User: The target is a putative DNA-modification methylase from Methanopyri, possibly just one domain of it.

Target sequence: MFAFLLAGDNVELALMELKGALRAEVGEIEVEVHDRVAVVEGLTDEEAERVVRRLARTHAVYRVGEGRVRVEIGGERRPVRLLAEREKLSDRKPHKRPEFMPDSTEPFLARVLVNLAEARRGERLLDPMCNVGGILIEAGLIGCVPVGVEVREELVERTERNLRHYRIEEYELHTGRAEEVDEILDEPVQAAAVDPPYGRSSYIEGGPVERLLLNTLDALSEVVEGKVSLTAPVDAWEEVKESVKRVEGEVRDRVHGSLTRVIAVVVP

Starting minibinder, 76 residues: MRPRYALELTLASDDGDDSGDYLYIAVYDLDDDDETLYEVRFSGNADDYDDDDRFRRAIRLADELDDFLSALDDDD

A model of the two together, with the target as the first chain:
Amino acid sequence: MFAFLLAGDNVELALMELKGALRAEVGEIEVEVHDRVAVVEGLTDEEAERVVRRLARTHAVYRVGEGRVRVEIGGERRPVRLLAEREKLSDRKPHKRPEFMPDSTEPFLARVLVNLAEARRGERLLDPMCNVGGILIEAGLIGCVPVGVEVREELVERTERNLRHYRIEEYELHTGRAEEVDEILDEPVQAAAVDPPYGRSSYIEGGPVERLLLNTLDALSEVVEGKVSLTAPVDAWEEVKESVKRVEGEVRDRVHGSLTRVIAVVVP
Amino acid sequence: MRPRYALELTLASDDGDDSGDYLYIAVYDLDDDDETLYEVRFSGNADDYDDDDRFRRAIRLADELDDFLSALDDDD
């Protein structure tokens, strides 16, 4: 029996991420939630460690029944022993990368998206608008094979430098449009993660962000065998939501100030 | 032998404040109706890199205290 200590004020998002990571590492498994503690049975120590090390929204995993640390489970304070912590993500802040872009995906969000997509070790994970590779870095560090598409060839080259810096040696990169990814890739991918640019500082060739997402998801339906995780502006999400085959989950997440976005998992 | 002291590590949210989490470390006397002898609280947003680093250090502190107290109980 293991206890995962969930992190952040958005417990629903943390739980969605944990379930995605569990499915990716071990398959379907039951999770019992007690406030901010997620209890999981049927794991080995090695499986529990692998799961927590790929999470962004979980602080640590504990073995239940040992130690002096107590957590509340089912109205009872249970003894637990620290097994493993989440990886330290502050060393990979966007400005610490050799190739920095202000609008690149931060490690916390990048890992959430990889886990929500249920990306498995050794399998291909696509970011069809990868910028300088924020999502691809975290996918590679988890053990996936990053596949990136970016319309600006300069950013593709910068993505490659970032991946090599983090010692990610197996990857596939293309210069091209996200909306044409089905024409660019020769082989399918098992998962995809999409964090589209928002606002005026992030120019979107071809029009508004909702149109970019709709066209990209249509192309992804041709090449993604599994799930797509994405972010979207709240206003764009209602139209995007109706264009996909199935919504596996959705949650609102506060970005900063009054800005809120949707984080979702879909089958395109 | 049953340990006399227990540690608690709790992650909780403050309703009504603009804080995400607080991390709470406490030492209880199990021989005195679980009386709280000491407590330390760290508040912050787990999505903030500096607050996250503080939470990680607090988790390590609790683990080290666990080892220390366990060594005291195991000694003659």

Where is the binding site?

Model: The binder's first strand pairs with the target backbone at Arg68 and Arg70. Its helix runs past target His59 and Leu82 toward a loop bearing Arg86, Lys88 and Ser90. All structures and outcomes here, whether gains, losses or ties, are computed rather than measured.

User: Does Leu11Phe/Asp67Ser give stronger binding than the starting design?

Model: No, predicted binding roughly matches it, so the start remains the parent. On the first strand, Phe11 keeps leucine's contacts with target Leu5 and His59 but loses Arg36. On the helix, Ser67 gives up a salt bridge to target Arg81, which appears dispensable.

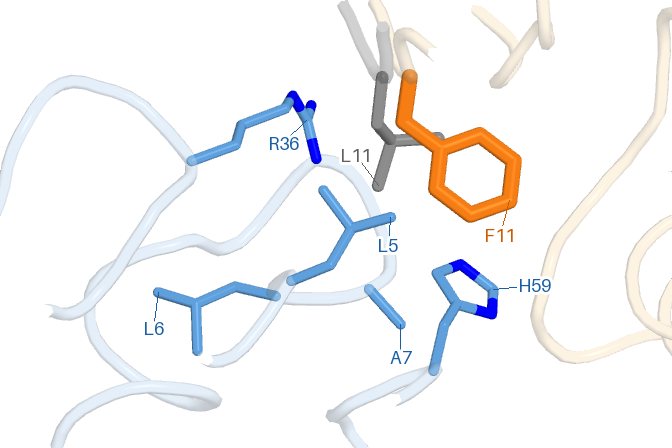
Leu11Phe near target Leu5, Arg36 and His59, with the old side chain gray, the new one orange and target residues blue. Throughout, dashed lines are the polar contacts of just the one model drawn; the text follows the consensus of the predictions, so the two can differ.

User: Identify the impact of Leu7Val/Asp52Glu on binding strength.

Model: Predicted strength increases, making this design the parent. Val7 preserves the strand pairing and the contact with target Val69. On the helix, Glu52 retains aspartate's salt bridge to target Arg86, while its longer side chain also reaches Lys88 and hydrogen-bonds to Ser90 and the loop backbone. That reach may help, but neither substitution can take the credit alone.

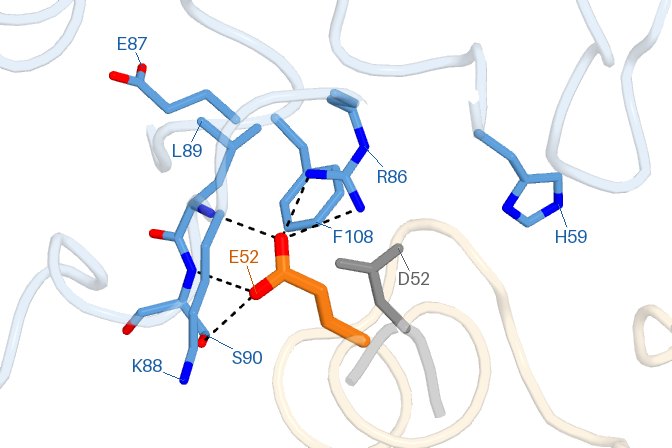
Asp52Glu beside target Arg86, Lys88, Leu89 and Ser90.

User: Is Tyr49Glu likely to strengthen binding?

Model: No, it is probably neutral, and the parent stays. The helix's Tyr49 lies against target Ser90, Lys93, Pro107 and Phe108 and hydrogen-bonds to Glu106. Glutamate keeps only Ser90 but forms a salt bridge with target Lys96, which may offset the lost ring.

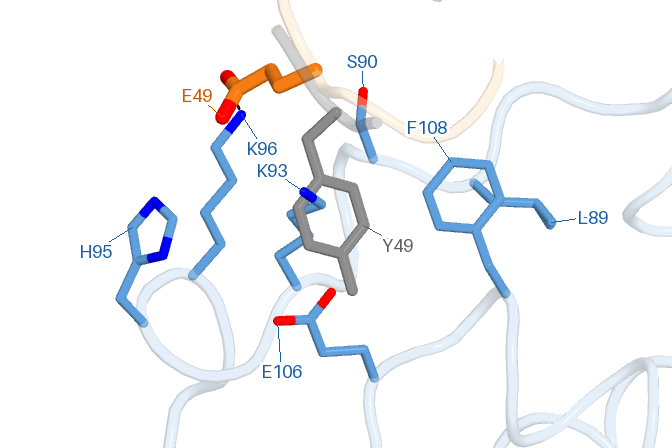
Tyr49Glu among target Ser90, Lys93, Lys96, Glu106 and Phe108.

User: What does Ala62Tyr do to the strength of the complex?

Model: It weakens the modelled complex greatly and is dropped. Ala62, on the helix, just grazes target Val69. Tyrosine rests against that valine, while binder Val7 loses contact with it. The ring seems too bulky for the space beside the paired strands.

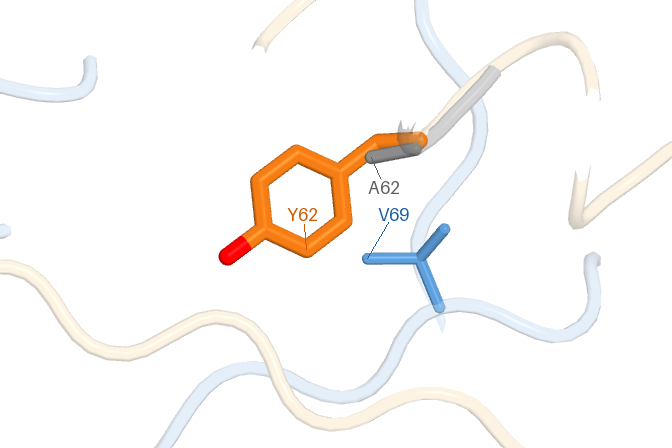
Ala62Tyr next to target Val69.

User: True or false: Glu8Leu would boost affinity.

Model: True, predicted affinity goes up, and this becomes the parent. Glu8, on the first strand, has a salt bridge to target Arg77; leucine loses it but still lies against the arginine. Elsewhere, binder Leu30 meets target Arg70 and binder Asp50 pairs with target Lys93. Arginine's hydrocarbon stem can partner a nonpolar side chain, and leucine also favors strands, so either effect could contribute.

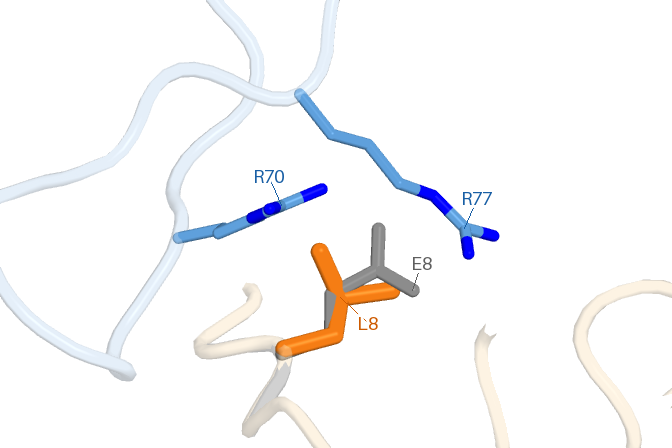
Glu8Leu beside target Arg70 and Arg77.

User: Does Ser13Ala/Glu52Asp weaken or strengthen binding?

Model: Neither; predicted binding is steady, and the parent is kept. On the first strand, Ala13 trades a hydrogen bond to target Arg36 for contact with target Asp9. Asp52 keeps the Arg86 salt bridge but loses the hydrogen bonds to the target loop. Those bonds may therefore matter little, and Val7 may explain the earlier gain, unless Ala13 compensates here.

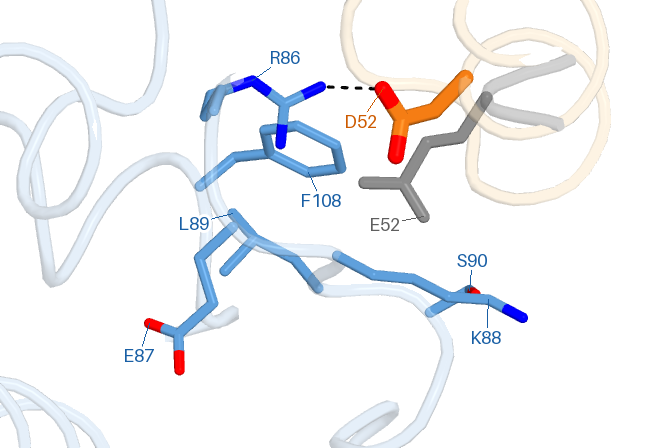
Glu52Asp near target Arg86, Lys88, Leu89 and Ser90.

User: Does Ser19Thr bring stronger binding than the parent's?

Model: No, computed binding is about equal, so serine stays. Ser19, in a binder loop, hydrogen-bonds to target Asp9, whereas threonine finds no lasting partner. That bond seems to add little.

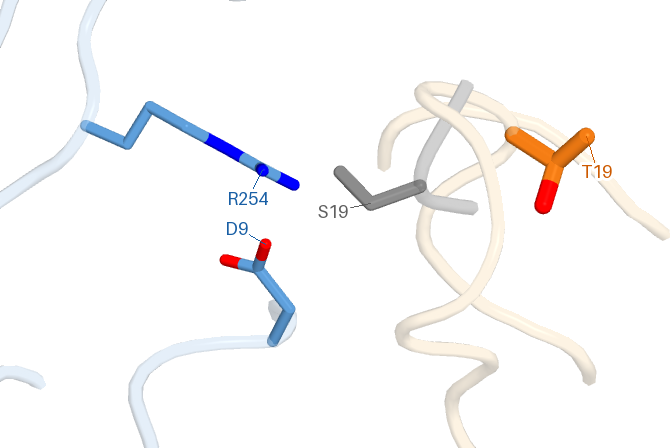
Ser19Thr with target Asp9 and Arg254.

User: How does Leu69Asp affect binding strength?

Model: Predicted strength falls sharply, and the design is set aside. Both side chains touch target Arg68 from the helix, but aspartate forms no salt bridge, and binder Asp66 loses contact with target Gly67. Leucine plausibly shields the arginine's stem and supports the helix, both of which a short, charged side chain does poorly.

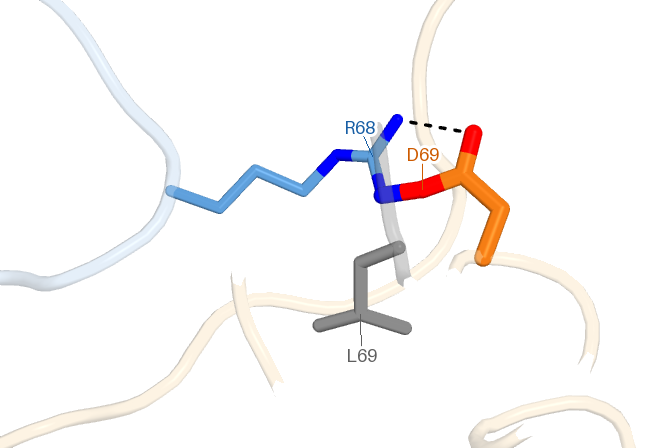
Leu69Asp against target Arg68.

User: Is Asp17Ala likely to tighten binding?

Model: No, it is expected to be neutral, leaving the parent in place. Asp17, in a loop, only brushes target Arg254, and alanine makes no persistent contact, so there is apparently little to lose.

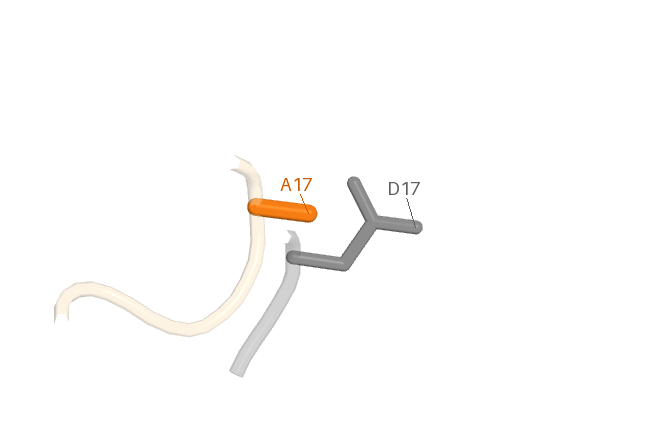
Asp17Ala, with no target residue close enough to be drawn.

User: What does Asp63Gly/Leu69Glu do to the complex?

Model: It is predicted to weaken it greatly, so neither is kept. Gly63 loses aspartate's contact with target Leu82 and may loosen the helix. Glu69 forms a salt bridge to target Arg68 in place of leucine's packing, while binder Asp66 loses its bridge to target Arg81. The blame cannot be divided, though both designs with an acid at 69 fare poorly, suggesting that charge is no substitute for leucine there.

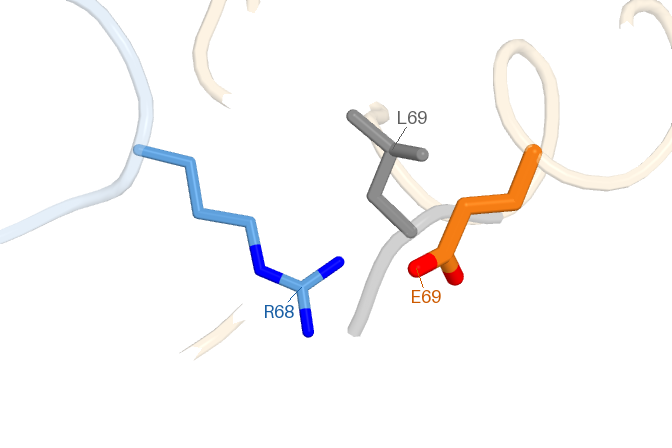
Leu69Glu at target Arg68, with the old binder laid onto the new pose.

User: True or false: Pro3Ala would raise affinity.

Model: False; predicted affinity stays level, and the parent is unchanged. Either residue touches target Arg68 from the binder's opening loop, so the proline ring seems unnecessary.

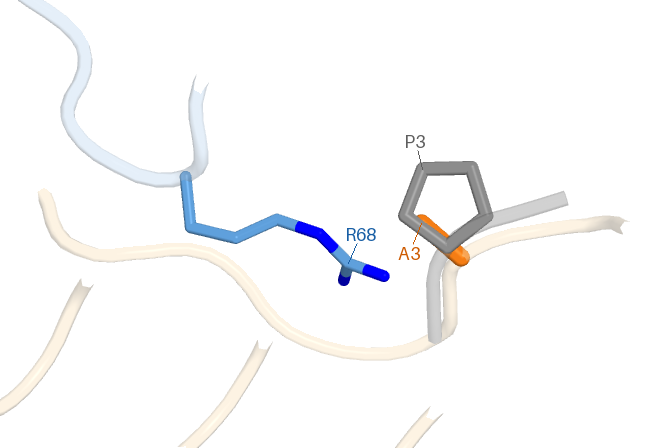
Pro3Ala beside target Arg68.

User: Does Leu11Val weaken or strengthen binding?

Model: Neither, by the predictions, and leucine stays. Valine keeps the contacts with target Leu5 and Arg36. Together with the phenylalanine design, this suggests that the position accepts nonpolar side chains of several sizes.

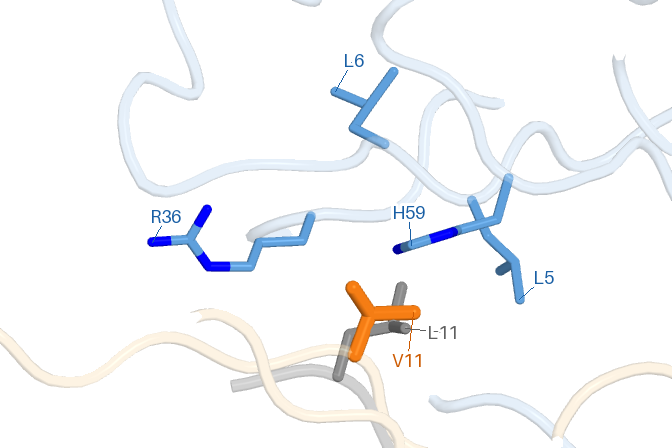
Leu11Val near target Leu5, Arg36 and His59.

User: Does Leu23Ile bind more strongly than the parent?

Model: Yes, stronger binding is predicted, and it becomes the parent. Leu23, on the second strand, has no consistent target contact, whereas isoleucine reaches target His59. Its branching near the backbone suits a strand and may position it against the ring. The Leu30 and Asp50 contacts that came with Glu8Leu disappear, so they seem inessential.

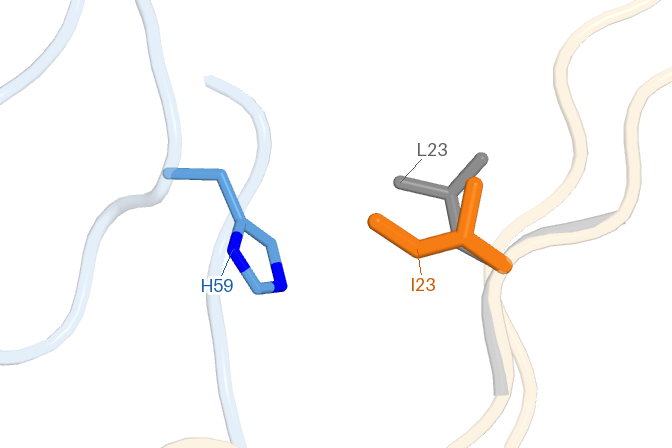
Leu23Ile next to target His59.

User: Identify the effect of Arg60His/Ser70Asp on binding strength.

Model: Predicted strength is essentially unaffected, and the parent stands. On the helix, His60 replaces a salt bridge to target Glu85 with a hydrogen bond and packing. Asp70 replaces a hydrogen bond to target Arg81 with salt bridges to Arg81 and Arg68. The changes may cancel, or each may matter little.

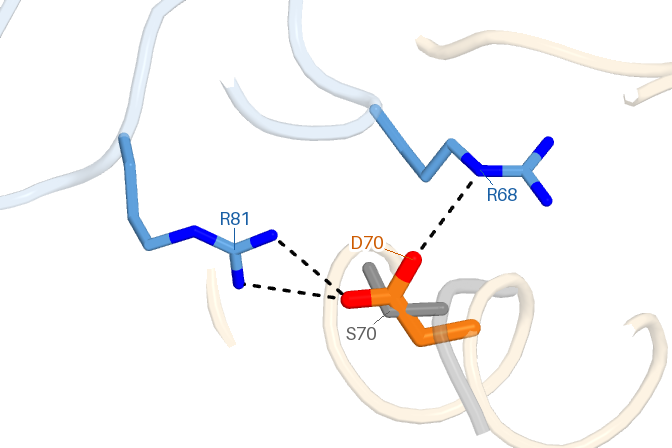
Ser70Asp with target Arg68 and Arg81.

User: Which design is best overall?

Model: The one carrying Leu7Val/Glu8Leu/Leu23Ile/Asp52Glu. Its interface is modelled with confidence, and it is predicted to bind far better than the start.

Final sequence: MRPRYAVLLTLASDDGDDSGDYIYIAVYDLDDDDETLYEVRFSGNADDYDDEDRFRRAIRLADELDDFLSALDDDD

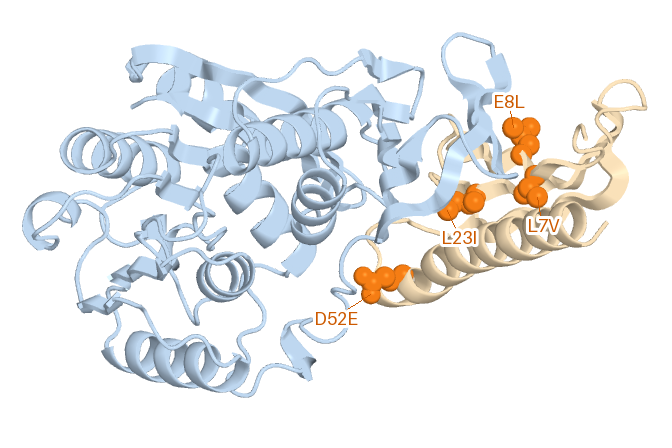
The whole final complex, with the target pale blue, the binder pale orange and side chains that differ from the start as orange spheres.

User: What does this target want from a binder?

Model: The predictions favor a strand paired with the target backbone at Arg68 and Arg70, supported by nonpolar side chains: binder Val7 against target Val69, Leu8 against Arg77, Ile23 against His59 and Leu69 against Arg68. Binder position 11 accepts several nonpolar shapes near target Leu5.

Along the helix, the best model has binder Phe55 and Ile59 against target His59, and acids at 52, 66 and 73 paired with target Arg86, Arg81 and Arg68. Of those five, only 52 is varied, and either acid appears workable. Binder positions 3, 17, 19 and 49 tolerate the substitutions tried.

The predictions argue against a bulky ring at binder position 62 and an acid at 69, and leave glycine at 63 suspect. Although the site is rich in arginine, extra salt bridges are no guarantee of improvement, and at positions 8 and 69 the models prefer leucine to an acid.